# Fitting a minibinder to RecX

How does a small protein hold on to a helical surface where greasy and charged side chains lie side by side? The site on the bacterial regulatory protein RecX mixes leucine, isoleucine and methionine with glutamate, arginine and lysine. Nonpolar groups gain from being covered, while charges pay a price for losing their water.

The target sequence is: MRAPAWKRLVDQLTDEGYESPYLDRLRRRLDVYQAQRELEKEILQEMAAALGRAEEKVLVALLELELLGRRVDRLEAEGAEELAEAVLRFNAKRREARQRLWELVIHREALGFRNHRILEEFYPIPPPRRPRA

The 66-residue binder starts as: MTVKELLEEAEKRLREIKDKENESYQIVRKFFEILLESYGLGGSEEILKRAARYILEILRRLKERE

A model of the two together, with the target as the first chain:
Amino acid sequence: MRAPAWKRLVDQLTDEGYESPYLDRLRRRLDVYQAQRELEKEILQEMAAALGRAEEKVLVALLELELLGRRVDRLEAEGAEELAEAVLRFNAKRREARQRLWELVIHREALGFRNHRILEEFYPIPPPRRPRA
Amino acid sequence: MTVKELLEEAEKRLREIKDKENESYQIVRKFFEILLESYGLGGSEEILKRAARYILEILRRLKERE
Repeated sequence: MRAPAWKRLVDQLTDEGYESPYLDRLRRRLDVYQAQRELEKEILQEMAAALGRAEEKVLVALLELELLGRRVDRLEAEGAEELAEAVLRFNAKRREARQRLWELVIHREALGFRNHRILEEFYPIPPPRRPRA
Repeated sequence: MTVKELLEEAEKRLREIKDKENESYQIVRKFFEILLESYGLGGSEEILKRAARYILEILRRLKERE
């Protein structure tokens, strides 16, 4: 967005200490113009930041799920009594990861993205773990 | 729909969401207040409509989950 052509004149007269009700009115219009630009920038930045935060939450959930999965594998190999609780924690985190991915999808859709196939490649969610039956 | 109508609908839907602790809700709530300020300053109609539709789509999906 381009600055008004008369902005340079207003800035110069202001720096020189010129006093005029016309200058005052033009300065107030510049103030409103600048506030509009700052808010428009903030609007666009927030939409992008919300998408980035949604992606980060998916990655964090998947990393935590990977760690919990390794703990389940280790406890199975050891025959440890903590296995049942570890499976419950894994499946709870898996539900969280699915929620985070769904949130990423809705933020992408709200921004106009229609194809989410790539997310299955980058953010695969492993199947639930079964308690020993 | 006008910017005003979109913002009024967004305000209504914000009130209807039950889970106000949801993080997507809180993001959209704060974003709505920024849009109100921009609207009051005469912000771009195109940008305001786009952002208001963004809010409405997220609110629609949040409500569906309830």

Every structure and outcome here comes from comparing computed predictions, and none is measured. Each design mutates the parent, meaning the best binder so far. Mutated residues always belong to the binder, and the partners they touch belong to RecX.

1. Phe31, in the binder's second helix, rests against the target's Ile43, Glu46 and Met47. What does Phe31 to Arg do to the bound state? It is predicted to destabilise it, and the parent stays. No reliable pose emerges, but a flexible, charged side chain is probably a poor substitute for a ring covering isoleucine and methionine.

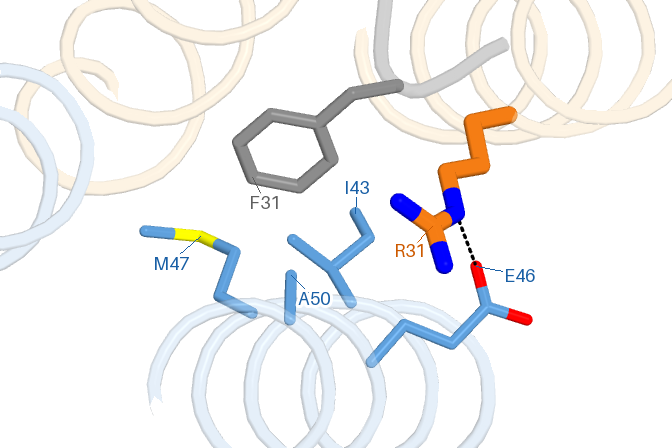
Phe31 to Arg beside RecX Ile43, Glu46 and Met47, with the old side chain gray, the new one orange and target residues blue. Dashes in these pictures mark polar contacts in a single prediction; the text counts only contacts that most of the models share.

2. Glu57, in the third helix, touches Ala110 and lies near the target's Glu109. Would Glu57 to Val hurt binding? No, it is predicted to help, and this design becomes the parent. Val57 packs against both residues, and binder Arg60 gains a salt bridge to Glu109. Removing the repulsion between neighbouring acids is the likely benefit.

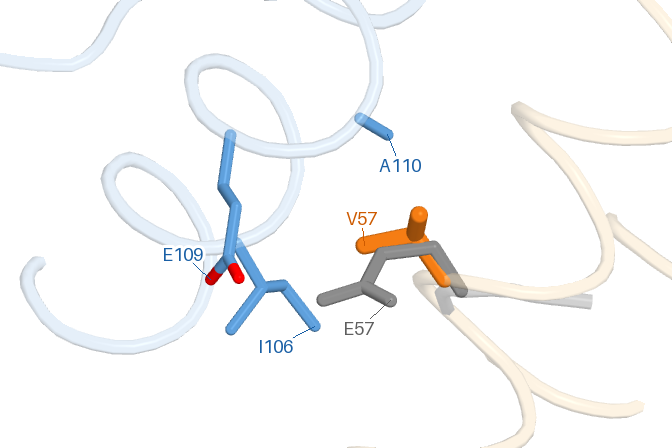
Glu57 to Val beside RecX Ile106, Glu109 and Ala110.

3. Further along that helix, Arg61 touches Ile106 and pairs with Glu109, while Arg65 lies against Trp102 and hydrogen bonds to Gln99. Does binding rise after Arg61 to Ile and Arg65 to Glu? No, predicted binding falls sharply. The binder cannot be placed with confidence. Giving up positive charge near an acidic surface may be responsible, though neither mutation is tested alone.

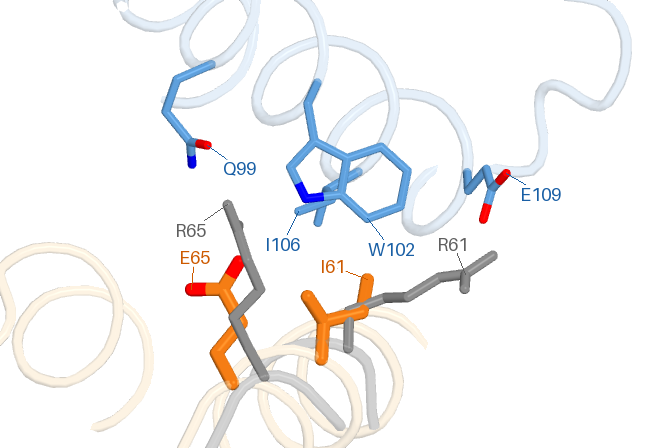
Arg61 to Ile and Arg65 to Glu beside RecX Gln99, Trp102, Ile106 and Glu109.

4. Tyr54, in the third helix, covers Met47, Ala110 and Leu111 and hydrogen bonds to His107. Phe31 shares Met47 and also meets Ile43 and Glu46. Is Phe31 to Tyr with Tyr54 to His a favourable change? No, the prediction is strongly unfavourable and offers no dependable pose. Both rings become more polar, which may suit this greasy patch poorly.

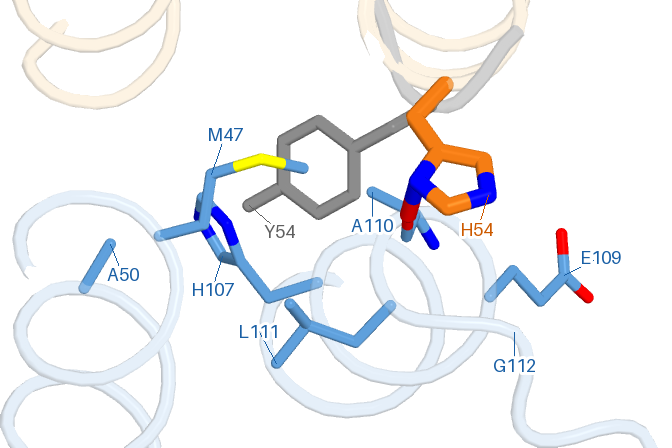
Tyr54 to His beside RecX Met47, His107, Ala110 and Leu111.

5. Gly43, in the loop between these helices, only grazes Gln36, while Tyr54 reaches Met47, His107, Ala110 and Leu111. Is it true that Gly43 to Tyr with Tyr54 to Val boosts affinity? False; predicted affinity drops steeply. The pose is uncertain. Valine may be too short to replace the ring, and the loop may also miss glycine's flexibility.

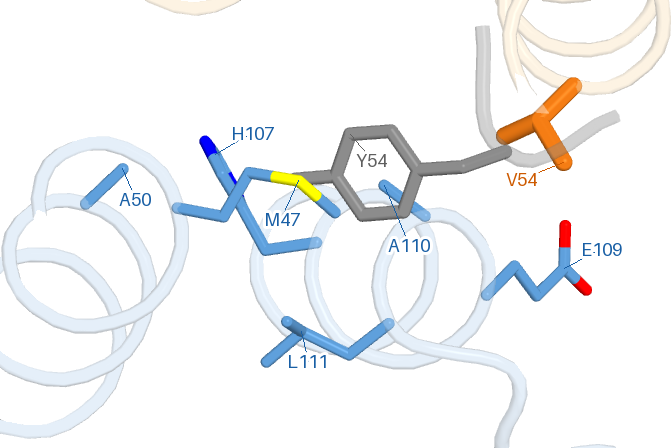
Tyr54 to Val beside RecX Met47, His107, Ala110 and Leu111.

6. Ser38 and Leu41, late in the second helix, both touch the target's Leu39. Is Ser38 to Ala with Leu41 to Asn harmful or helpful? Harmful, according to the prediction. Ala38 still meets Leu39, Asn41 makes a backbone hydrogen bond to Gln36, and binder Ile27 reaches His107. These may not repay the loss of leucine's nonpolar contact.

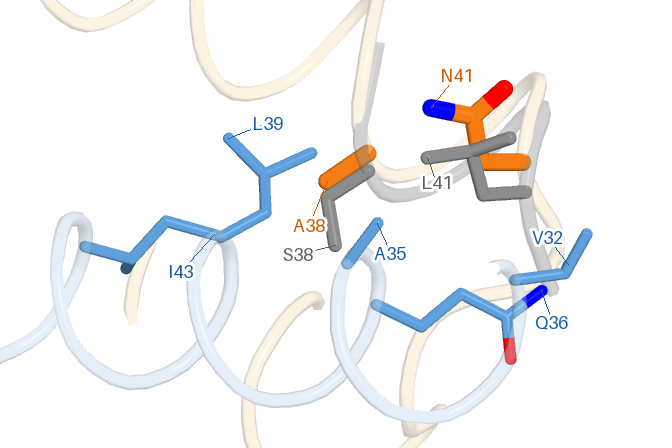
Ser38 to Ala and Leu41 to Asn beside RecX Ala35, Gln36, Leu39 and Ile43.

7. In the third helix, Ile58 sits against His107 and Ala110, and Leu62 brushes Trp102. How do Ile58 to Thr and Leu62 to Ile affect the bound state? The modelled complex is greatly destabilised, leaving no trustworthy contacts to read. Smaller, more polar threonine may cover the target less well, and both replacements are less comfortable in a helix.

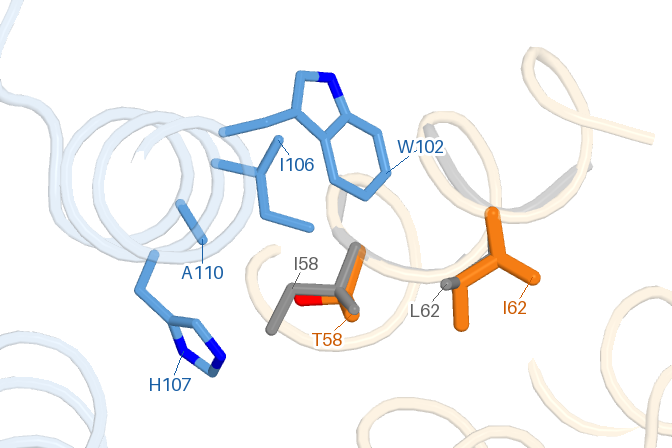
Ile58 to Thr and Leu62 to Ile, laid onto the parent's pose, beside RecX Trp102, Ile106, His107 and Ala110.

8. Glu37, in the second helix, leans on Leu39. Would Glu37 to Asp hurt how the binder sticks? No, the prediction shows no real effect, and the parent is kept. The shorter aspartate hardly reaches Leu39, suggesting that this contact contributes little.

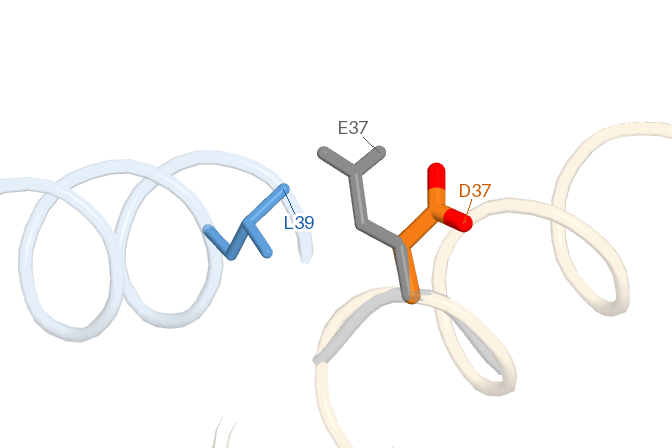
Glu37 to Asp beside RecX Leu39.

9. Ile47, early in the third helix, nestles against Glu40, Ile43 and Leu44, while Arg61 meets Ile106 and pairs with Glu109. Does binding rise after Ile47 to Arg and Arg61 to Leu? No, computed binding falls a long way, and no convincing pose remains. One mutation brings charge to a largely nonpolar contact and the other removes a salt bridge partner, so either could be costly.

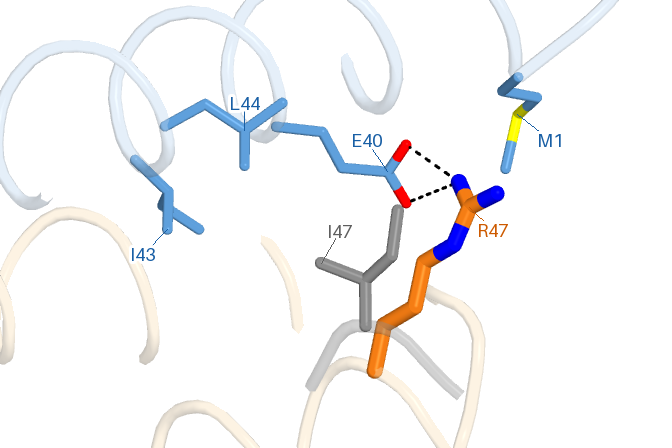
Ile47 to Arg beside RecX Glu40, Ile43 and Leu44.

10. Phe31 spans Ile43, Glu46 and Met47, and Ile58 touches His107 and Ala110. Is Phe31 to Leu with Ile58 to Tyr favourable for binding? No, it is predicted to be unfavourable. Leu31 keeps only Ile43, while Tyr58 leaves Ala110 to pack against Ile106 and His107, hydrogen bonding to the latter. Binder Lys30 gains a salt bridge to Glu46 and binder Ile34 reaches Ile43, but the lost packing seems to matter more.

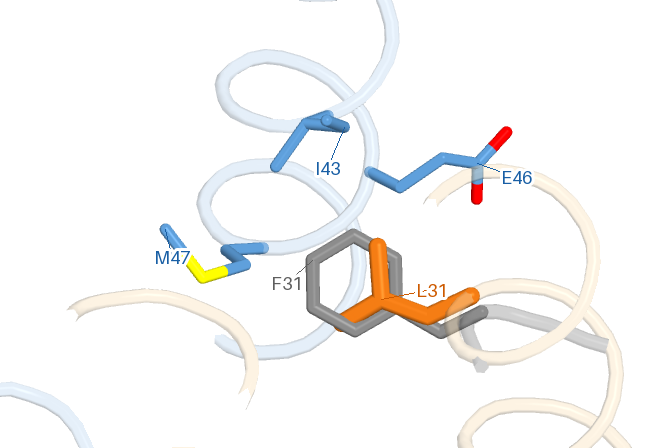
Phe31 to Leu beside RecX Ile43, Glu46 and Met47.

11. In the second helix, Ile27 scarcely reaches Glu46, and Ser38 touches Leu39. Is it true that Ile27 to Glu with Ser38 to Leu boosts affinity? True, predicted affinity rises greatly, and both mutations enter the parent. Glu27 forms a salt bridge with Arg53, Leu38 fits among Gln36, Leu39, Glu40 and Ile43, and binder Ile34 gains Ile43. Binder Leu35 and Ile47 lose their packing against Ile43, and Tyr54 loses its hydrogen bond to His107. The charge pair, the fuller packing or both probably outweigh those losses.

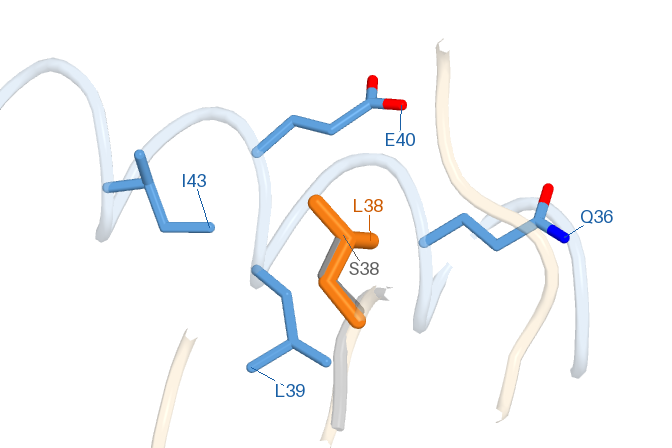
Ser38 to Leu beside RecX Gln36, Leu39, Glu40 and Ile43.

12. Phe31 still covers Ile43, Glu46 and Met47, and the loop's Ser44 makes a backbone hydrogen bond to Glu40. Is Phe31 to Arg with Ser44 to Tyr harmful or helpful? Very harmful, the prediction says, with no settled pose. Arg31 is unfavourable by itself in design 1, making it a likely contributor, while the part played by Tyr44 is unknown.

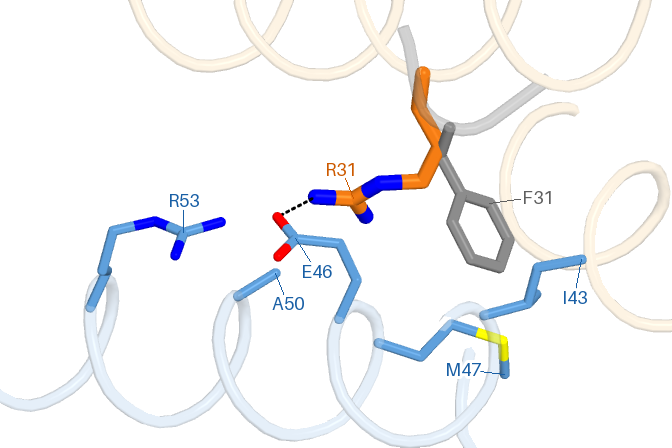
Phe31 to Arg beside RecX Ile43, Glu46, Met47 and Arg53.

13. Leu38 contacts Gln36, Leu39, Glu40 and Ile43, and Arg60, in the third helix, pairs with Glu109. What do Leu38 to Pro and Arg60 to Met do to the bound state? They are predicted to destabilise it severely. Neither new residue keeps a consistent contact. Binder Ile34 loses Ile43 and binder Leu41 loses Ala35 and Gln36, although Leu35 regains Ile43 and Ile58 regains His107. Proline probably distorts the helix, adding to the lost packing and salt bridge.

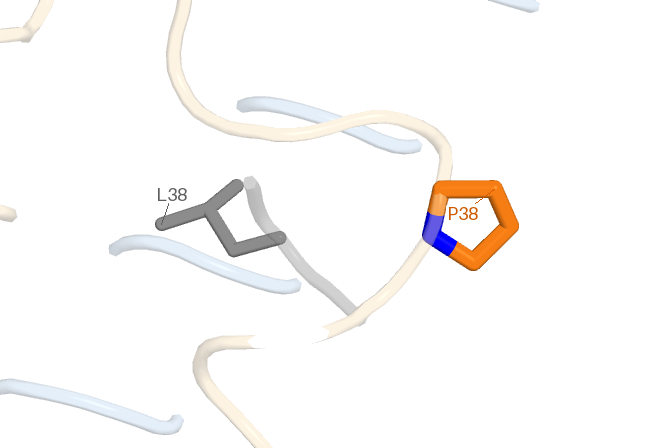
Leu38 to Pro, with the parent laid onto the new pose and no RecX residue near enough to draw.

14. In the second helix, Ser24 only skims Glu103 and His107, as Leu35 does Ile43. Would Ser24 to Asn with Leu35 to Val hurt binding? No, it is expected to help, and this design becomes the parent. Asn24 lies against Glu103 and hydrogen bonds to it, while Val35 packs against Ile43. Asparagine's longer reach or valine's compact shape could explain the gain.

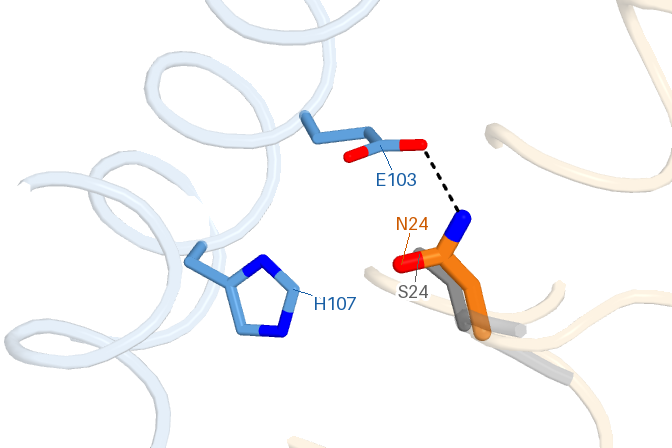
Ser24 to Asn beside RecX Glu103 and His107.

15. Ile34, in the second helix, rests on Glu42 and Ile43, and Ile58 on Ala110. Does binding rise after Ile34 to Asn and Ile58 to Tyr? No, modelled binding falls heavily. Asn34 makes only glancing contact with Leu39 and Ile43, and Tyr58 shifts to Ile106 and His107. Binder Ile47 gains Leu44, but Leu62 loses Trp102. Poorer nonpolar cover of the target's Ile43 and Ala110 is a plausible cause.

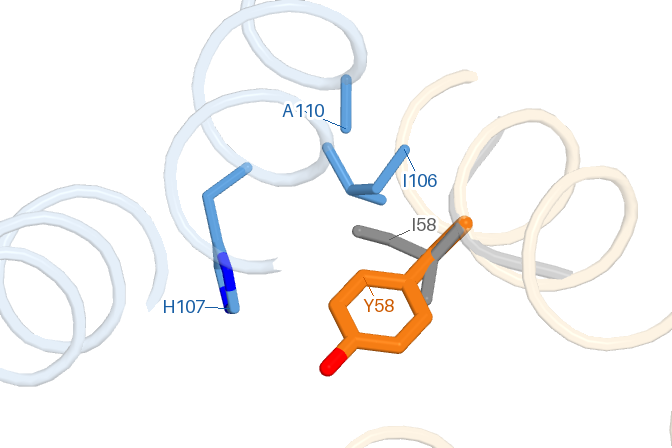
Ile58 to Tyr beside RecX Ile106, His107 and Ala110.

16. Ile47 touches Glu40, and Val57 lies against Glu109 and Ala110. Is Ile47 to Arg with Val57 to Leu a favourable change? No, it is predicted to be highly unfavourable, and the pose is unresolved. The contacts do not readily explain this, since arginine might have paired with Glu40. Arg47 also appears in design 9, which casts suspicion on it without isolating it.

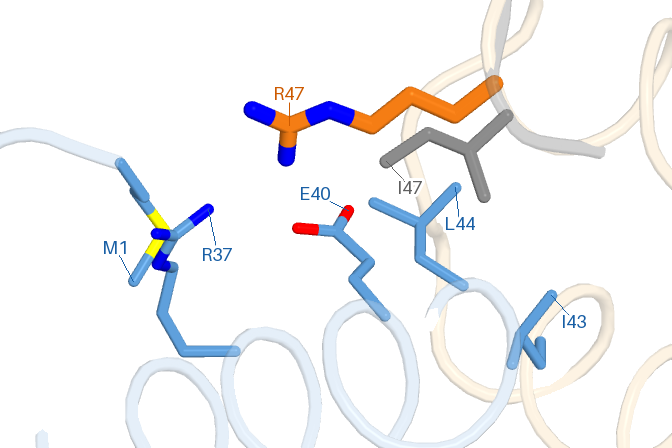
Ile47 to Arg, laid onto the parent's pose, beside RecX Arg37, Glu40, Ile43 and Leu44.

The best overall is design 14, which carries Ser24 to Asn, Ile27 to Glu, Leu35 to Val, Ser38 to Leu and Glu57 to Val. It is predicted to bind far better than the start, with a confidently modelled interface.

Its sequence is: MTVKELLEEAEKRLREIKDKENENYQEVRKFFEIVLELYGLGGSEEILKRAARYILVILRRLKERE

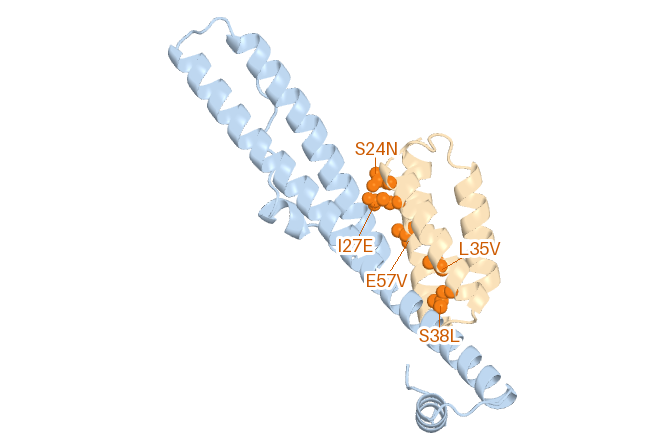
The whole final complex, with RecX pale blue, the binder pale orange and side chains that differ from the start as orange spheres.

What, then, does RecX want from a binder? The predictions favour a nonpolar centre. The binder's Phe31, Ile34, Val35, Leu38 and Leu41 cover the target's Ala35, Leu39, Ile43 and Met47, while its Tyr54, Val57 and Ile58 gather around Ala110. The preferred pattern has aromatic rings at binder positions 31 and 54, and aliphatic side chains at the others and at 47.

Around that centre, the predictions favour complementary polar groups on the binder: an acid at 27 for Arg53, an amide at 24 for Glu103, arginines at 60 and 61 for Glu109, and another at 65 for Gln99 and Trp102. Single mutations argue most clearly against arginine at 31 and glutamate at 57. Paired mutations, where blame is less certain, also warn against arginine at 47, smaller residues at 54, tyrosine or threonine at 58, asparagine at 34 or 41, proline at 38, and giving up the third helix's contacting arginines.